The target is the transcription antitermination factor NusB from Acidithiobacillus sp.

Target sequence: MREGRTGIERAKSTSGVTVRKAAIAVLRGVDSGQTVDAALLPVALTGADRATLQWLVLGTLREYLPLQALAAQLLRKGWREEDADLGFLLSLALFELRHGQRPAFAVVNDWVEMTEALKKPWARGLMNAVLRRYLREREALDAVLADRDLGHPAWLAARLRA

Starting nanobody, numbered sequentially along the chain: QVQLVESGGGLVQPRGSLRLSCAASGFTVNDALMSWYRQAPGKEREMVSTIFKNTDRTNYSDSVKGRFTISRDNAKNTVYLHMNSLKPEDTAVYYCNALTDDGDPWGQGTQVTVSS

This is the structural model for those sequences.
Amino acid sequence: MREGRTGIERAKSTSGVTVRKAAIAVLRGVDSGQTVDAALLPVALTGADRATLQWLVLGTLREYLPLQALAAQLLRKGWREEDADLGFLLSLALFELRHGQRPAFAVVNDWVEMTEALKKPWARGLMNAVLRRYLREREALDAVLADRDLGHPAWLAARLRA
Amino acid sequence: QVQLVESGGGLVQPRGSLRLSCAASGFTVNDALMSWYRQAPGKEREMVSTIFKNTDRTNYSDSVKGRFTISRDNAKNTVYLHMNSLKPEDTAVYYCNALTDDGDPWGQGTQVTVSS
């Protein structure tokens, strides 16, 4: 398996945990003012793992407004600064459920497991409830989005183009 | 303290009607995703209906569409399930559920029994 030796070791598995954690970190960097390219630069992932990371991050950012609208229906809009990573987790999970090819239960389980990786186990039950609720009511929730919250805002577009 | 208290269940004849109430305290029902679920003997708990935050948009399972109506009374902080054209298959314990920032509390449930 390919390994990028940059002083950042990949997790013992080439598993989605490393990729999902990197995706959350990249979104945090973009939210704090970095371009996507700048936030991706220090990430040591290569090959298929890097392709998955880029698909998650870019897809989520391009659907920023609808994903925020979904999150606001499922949970409170606007996270406290110390819990912003849970907001990014939710957006990435919703993106993968909407566009990915993996079985929905596997996607939910993998993203819920990220609460442990973020050292916020108190959020496990809530994230599980939220994502499973989305699956049960997907068509109605997606219909709420129909005309208002497509795409992403202009300020975010500038950070995506670099 | 967050609480959900269901009421209005009972025994009803087929094609009859019933109104369930879910009185909430500790949060505002308009600010939560409010749902009714039911669980029949030997079955998994299933979604019946949902009313969405800050809107009158609703969702219904296929089995109850056109027969059941969910509504919200913000002045009473209460959600209702108006059940019409009841069938024996609707026999279940009905639970109110809220999805809030602090969790997803459940009520104790109220029994609905549709006699044959």
């Amino acid at each position: 398996m390919r390994e990028g030796r940059t002083g950042i070791e990949r997790a013992k598995s080439t598993s989605g945990v490393t990729v999902r954690k990197a995706a959350i970190a990249v979104l945090r960097g973009v939210d704090s003012g970095q371009t996507v390219d700048a936030a991706l630069l220090p990430v040591a992932l290569t090959g298929a793992d890097r392709a998955t990371l880029q698909w998650l991050v870019l897809g989520t950012l391009r659907e920023y407004l609808p994903l925020q609208a979904l999150a606001a229906q499922l949970l409170r809009k606007g996270w406290r600064e110390e819990d912003a990573d849970l907001g990014f987790l939710l957006s990435l999970a919703l993106f993968e459920l909407r566009h990915g090819q993996r079985p929905a239960f596997a996607v939910v389980n993998d993203w819920v497991e990220m609460t442990e990786a973020l050292k916020k186990p108190w959020a496990r039950g809530l994230m599980n409830a939220v994502l499973r609720r989305y699956l049960r009511e997907r068509e109605a929730l997606d219909a709420v989005l129909a005309d208002r919250d497509l795409g992403h805002p202009a300020w975010l577009a500038a950070r995506l183009r670099a | 303290q967050v609480q959900l208290v269901e009421s209005g269940g009972g025994l009803v004849q087929p094609r009859g009607s019933l109104r369930l109430s879910c009185a909430a305290s500790g949060f505002t029902v308009n600010d939560a995703l409010m749902s009714w679920y039911r669980q029949a003997p030997g079955k998994e708990r299933e979604m019946v209906s949902t009313i969405f935050k800050n809107t009158d948009r609703t969702n219904y399972s296929d089995s109850v569409k056109g027969r059941f109506t969910i509504s919200r009374d913000n002045a009473k902080n209460t959600v209702y399930l108006h059940m019409n054209s009841l069938k024996p298959e609707d026999t279940a314990v009905y639970y109110c559920n809220a999805l809030t920032d602090d969790g997803d509390p459940w009520g104790q449930g109220t029994q609905v029994t549709v006699s044959s």

Nothing here is measured in the laboratory: every structure and every outcome is a computed prediction.

The first mutant carries L99V in CDR3, and its engagement with the target likely fades. In the starting design, the binder's Leu99 lies against the target's Leu74, Val130 and Arg133. Valine is shorter and may not reach as far into this helical patch, although the mutant yields no reliable pose to confirm this. The starting design remains the incumbent, the best design so far.

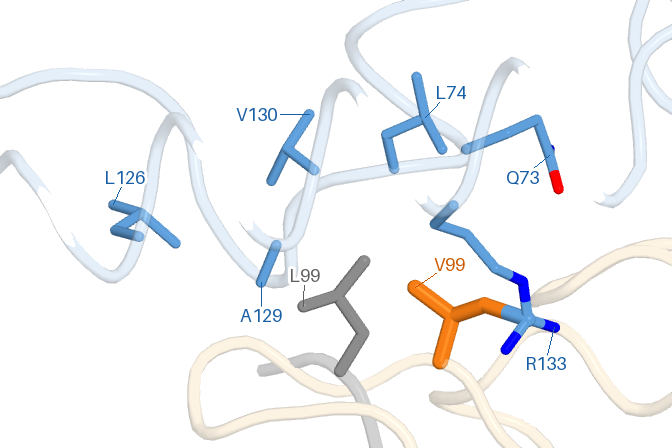
L99V, with the old side chain in gray, the new one in orange and target residues including Leu74, Val130 and Arg133 in blue. Dashes in these pictures mark polar contacts in a single prediction; the description keeps to bonds found in a majority of the models.

A32Y, in CDR1, likely makes the nanobody a looser binder than the incumbent. Ala32 has no consistent contact with the target, and the mutant cannot be placed with confidence, so the cost of the added ring is unexplained. The incumbent stands.

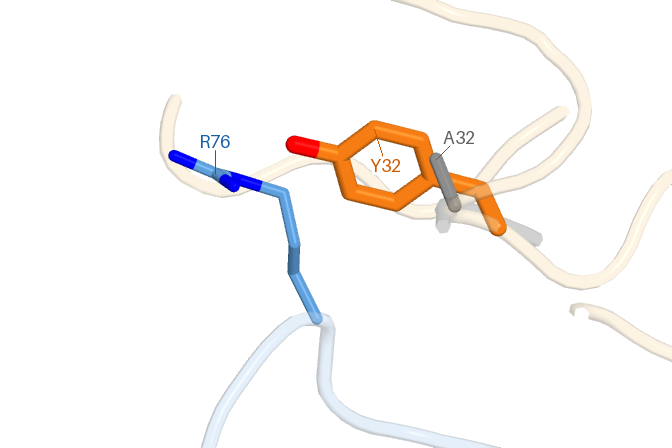
A32Y beside the target's Arg76.

For the mutant combining A32Y with the CDR2 substitutions F52L and N59I, predicted affinity falls. The incumbent's Phe52 rests on the target's Gln73, Ala140, Leu141 and Val144, and its Asn59 touches Ala140. The mutant's binding geometry is uncertain, and the loss cannot be assigned to any one substitution. The combination is set aside.

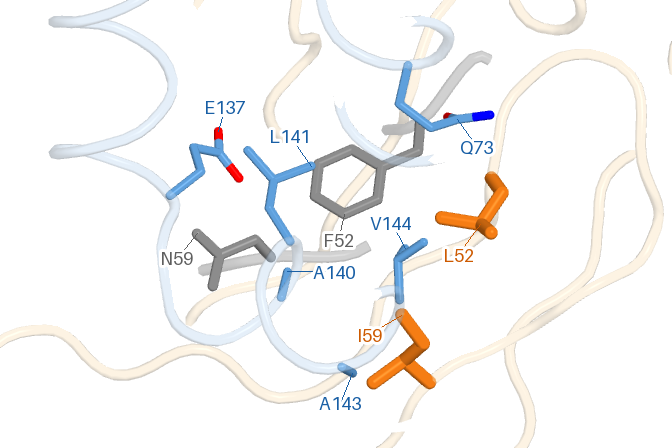
F52L and N59I near the target's Gln73, Ala140, Leu141 and Val144.

The binder bearing S35G in CDR1 with N97Y and L99Y in CDR3 is predicted to underperform the incumbent. All three original residues meet the target's Arg133, Ser35 and Asn97 through hydrogen bonds and Leu99 through packing. Removing a hydroxyl while adding two large rings could disrupt this arrangement, but no dependable pose shows it. The incumbent is unchanged.

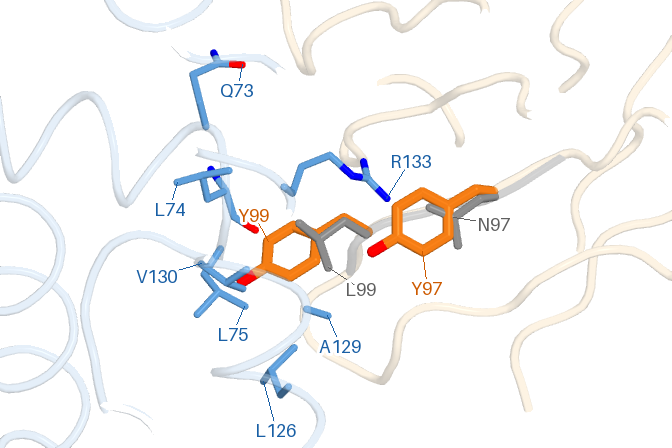
L99Y and N97Y, laid onto the earlier design's pose, near the target's Leu74, Val130 and Arg133.

When A32Y, N59I and L99V are introduced together, predicted binding to the target is improved, and this mutant becomes the incumbent. Where alanine had no steady partner, Tyr32 lies against the target's Arg76 and hydrogen-bonds to it, a pairing suited to a flat ring with a polar tip. Ile59 extends the contact with the target's Ala140 to Leu141 and Val144, matching a nonpolar side chain to a nonpolar helix face. Val99 gives up the target's Leu74, keeps Val130 and Arg133, and adds Ala129.

Elsewhere, the binder's Leu33 gains contact with Gln73 and its Asn97 bonds to Arg136, while its Arg57 and Asp101 lose hydrogen bonds to the target's backbone. Because A32Y and L99V are each unfavorable alone, the substitutions may depend on one another, perhaps through a small shift in how the nanobody sits. N59I is not tested alone and cannot be given the credit.

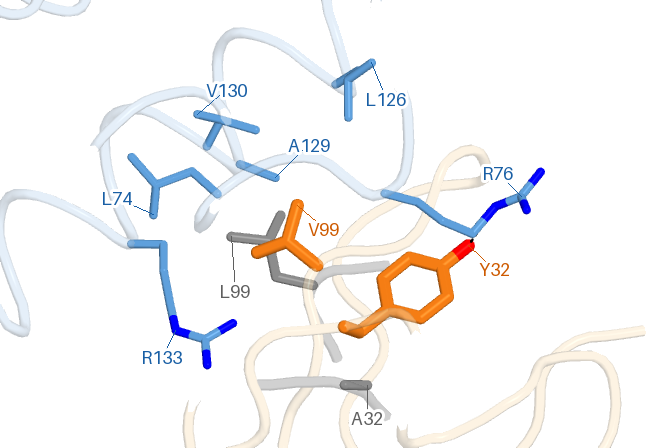
L99V and A32Y with the target's Leu74, Arg76, Ala129, Val130 and Arg133.

If D104E is made in CDR3, binding to the target is likely to be far better. The incumbent's Asp104 touches the target's Ala129 and forms a salt bridge with Arg136; Glu104 keeps only the bridge. The additional methylene may let the carboxylate meet the arginine with less strain. The binder's Leu33 also settles against Arg133, although its Arg57 comes near the like charge of the target's Arg148. These modest changes do not fully explain so large a gain. The mutant is the new incumbent.

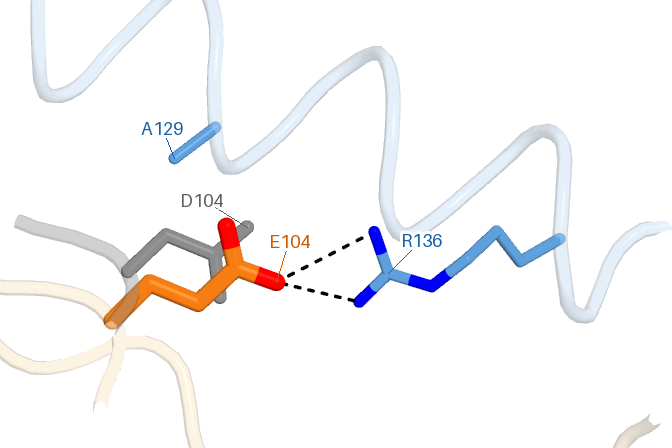
D104E with the target's Ala129 and Arg136.

With R57K in CDR2, engagement with the target likely remains steady. Lysine, like arginine, places a positive charge near the target's Arg148, so any repulsion presumably persists. The incumbent keeps Arg57.

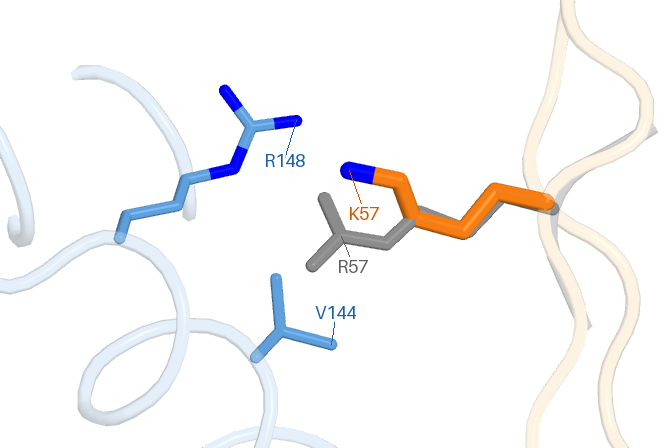
R57K near the target's Val144 and Arg148.

T50A, also in CDR2, likely makes the binder neither tighter nor looser than the incumbent. Thr50 hydrogen-bonds to the target's Glu137, which alanine only grazes. The binder's Tyr32 also loses its hydrogen bond to the target's Arg76, while its Asp31 gains a salt bridge to that arginine and its Asp101 moves against it. Either the threonine's bond contributes little or the new contacts offset its loss. Thr50 is retained.

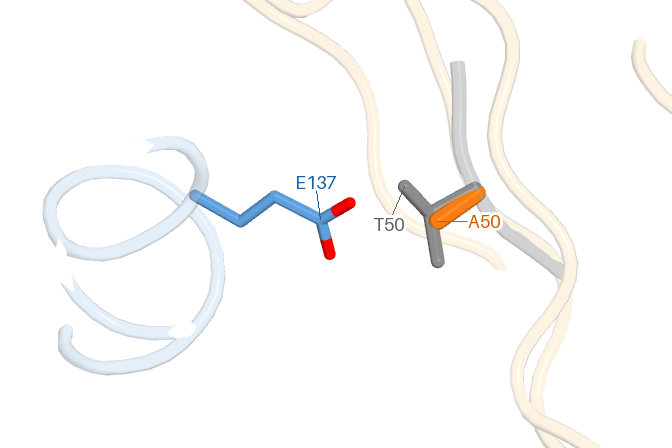
T50A beside the target's Glu137.

For the F52Y mutant, predicted affinity falls steeply relative to the incumbent. Tyr52 touches the same target residues as phenylalanine, namely Gln73, Leu141 and Val144, and the binder's Glu104 even gains a salt bridge with Arg132. The contacts therefore do not explain the loss. One possibility is that the added hydroxyl is poorly accommodated beside a largely nonpolar surface. The substitution is discarded.

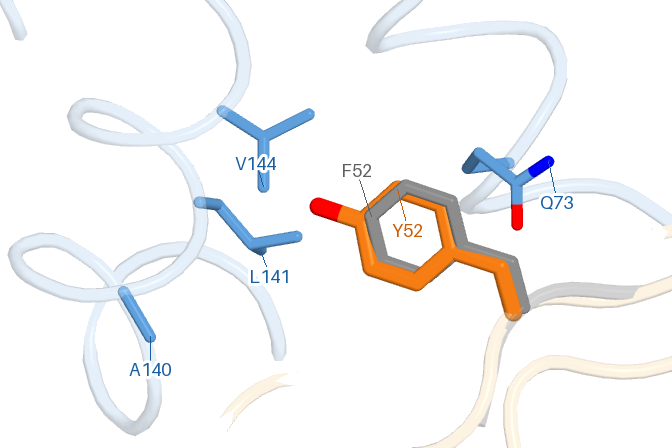
F52Y with the target's Gln73, Ala140, Leu141 and Val144.

The binder bearing Y32A, F52Y and V99L is expected to underperform the incumbent by a wide margin. Ala32 gives up both the packing and the hydrogen bond with the target's Arg76. Tyr52 leaves Val144 and bonds to the target's Glu137, and Leu99 adds contact with Val130. Meanwhile, the binder's Leu33 loses its hold on Arg133, and its Ser35 loses a bond to Glu137. Restoring two starting residues thus fails to rescue F52Y, and the incumbent stands.

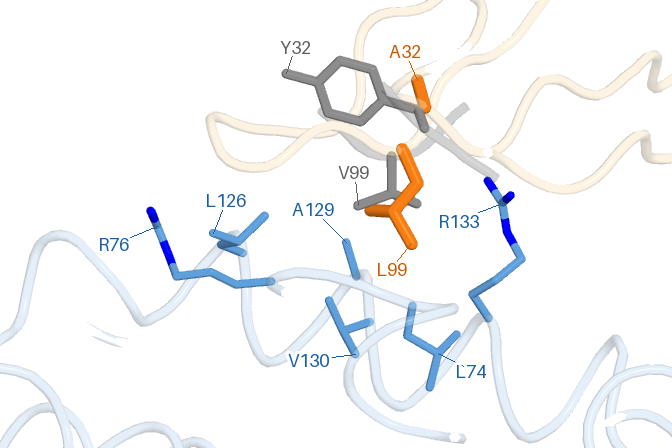
V99L and Y32A with the target's Arg76, Ala129, Val130 and Arg133.

When K53R, I59N and V99L are introduced into the incumbent, modelled binding is weakened. In CDR2, Lys53 donates hydrogen bonds to the target's backbone at Ala72, Leu75 and Arg76, where a helix gives way to a loop. Of these, Arg53 keeps only the bond to Ala72, and its charge lies near that of Arg76. The compact ammonium group of lysine may fit this cluster of carbonyls better than a broad guanidinium does.

Asn59 trades contact with the target's Leu141 and Val144 for a hydrogen bond to Glu137, and Leu99 reaches Leu74 and Val130. The binder's Ser35 and Tyr37 both lose bonds to Glu137. The share of each substitution is unknown, and none is carried forward.

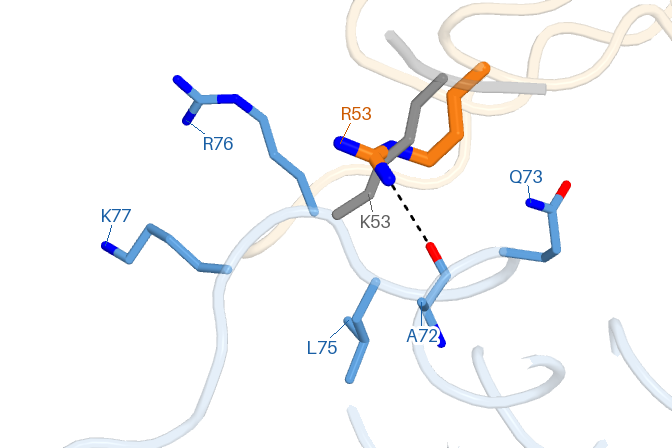
K53R with the target's Ala72, Gln73, Leu75, Arg76 and Lys77.

If Y32A is made alone, binding is likely to be far poorer. The substitution removes the ring and hydroxyl that engage the target's Arg76, and no trustworthy pose remains. Tyrosine, unfavorable when added alone to the starting design, thus appears important in the incumbent, and it stays.

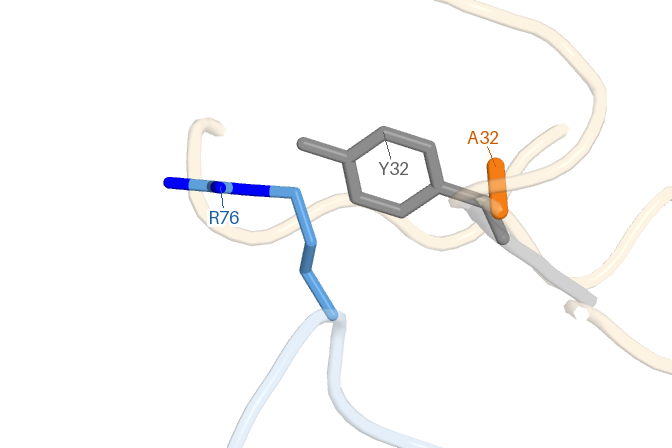
Y32A, laid onto the earlier design's pose, beside the target's Arg76.

The V99N mutant's engagement with the target likely fades sharply. The incumbent's Val99 sits against the target's Ala129 and Arg133. Asparagine is similar in size but polar, and burying its amide may cost hydration without adequate return. With the mutant's placement unresolved, this remains an inference. Valine is kept.

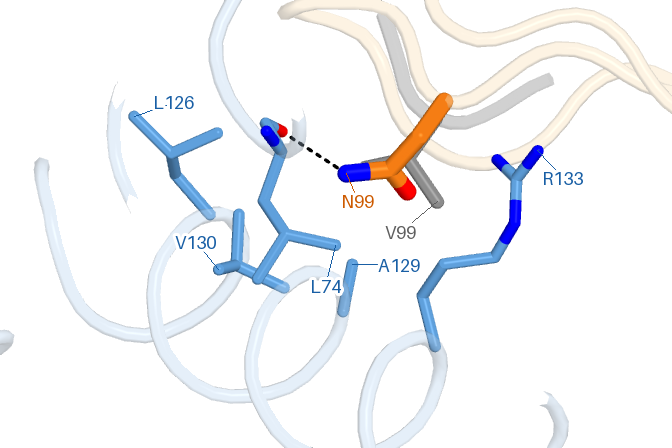
V99N among the target's Leu74, Ala129, Val130 and Arg133.

V99M likely makes the nanobody a much looser binder than the incumbent. Methionine preserves nonpolar character but is longer and more flexible, which suggests that the site by the target's Ala129 and Arg133 also selects for shape. Again there is no reliable pose to inspect, and the incumbent is unchanged.

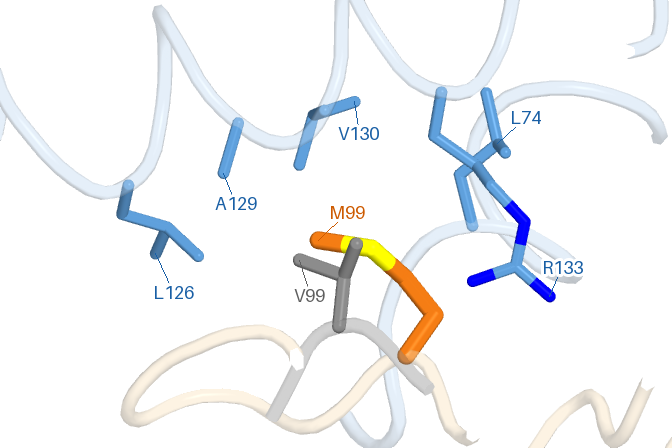
V99M among the target's Leu74, Ala129, Val130 and Arg133.

For the mutant carrying Y32E, K53H and D101W, one substitution in each CDR, computed affinity falls far below the incumbent's. All three original residues engage the target's Arg76: Tyr32 by packing and a hydrogen bond, Lys53 at its backbone, and Asp101 by a salt bridge. Glutamate could in principle pair with the arginine, but no convincing pose emerges. The loss may reflect disruption of this whole group, and the mutant is dropped.

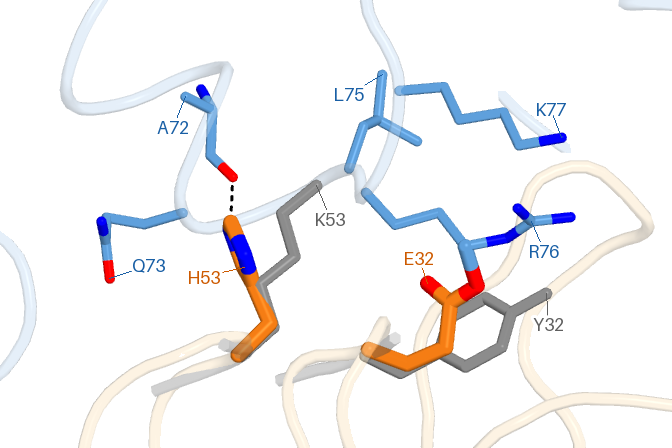
K53H and Y32E with the target's Ala72, Gln73, Leu75 and Arg76.

The binder bearing F52L is predicted to outperform the incumbent, and replaces it. Leu52 retains contact with the target's Gln73 but, unlike phenylalanine, does not reach Leu141 or Val144. Instead, the binder's Leu33 meets Leu141, and its Arg57 hydrogen-bonds to the backbone of Val144. The smaller nonpolar side chain may allow its neighbors to settle closer to the helix. F52L earlier belonged to an unfavorable combination, which illustrates how little a combined result says about each member.

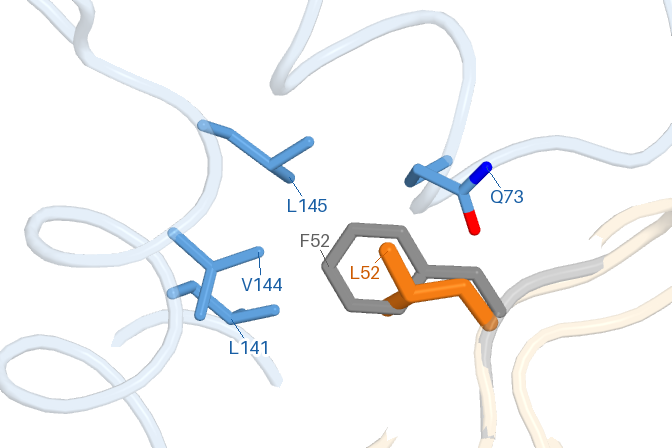
F52L with the target's Gln73, Leu141, Val144 and Leu145.

This mutant is the best design overall, differing from the start by A32Y, F52L, N59I, L99V and D104E. It is predicted to bind far better than the starting nanobody, although confidence in its modelled interface is only moderate.

Final sequence: QVQLVESGGGLVQPRGSLRLSCAASGFTVNDYLMSWYRQAPGKEREMVSTILKNTDRTIYSDSVKGRFTISRDNAKNTVYLHMNSLKPEDTAVYYCNAVTDDGEPWGQGTQVTVSS

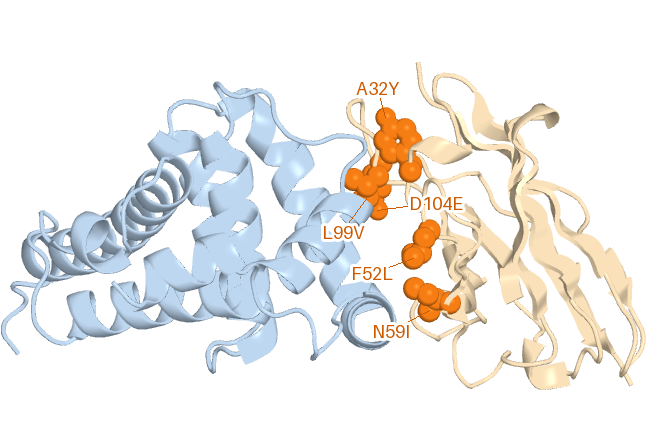
The final complex, with the target in pale blue, the binder in pale orange and the side chains that differ from the start as orange spheres.

The predictions favor a binder that engages both the loop around NusB's Arg76 and the helical surface from Ala129 to Val144. At the loop, the preferred binder offers tyrosine at 32 to lie against the arginine, lysine at 53 for the backbone carbonyls and aspartate at 101 for a salt bridge, though only the tyrosine is tested in isolation. Along the helical surface, its Ser35, Asn97, framework Tyr37 and Leu33 backbone supply hydrogen bonds to the target's charged Arg133, Arg136 and Glu137, and glutamate at 104 is strongly favored over aspartate as a partner for Arg136. Packing appears best served by aliphatic side chains: valine at 99, leucine at 52 and, on the evidence of combinations only, isoleucine at 59. Alanine at 50 and lysine at 57 are tolerated.

Within this arrangement, the predictions disfavor tyrosine at 52, polar asparagine or long methionine at 99, and removal of the side chains surrounding the target's Arg76. These preferences depend on context, since Tyr32 and Val99 each lower predicted binding when placed alone in the starting design.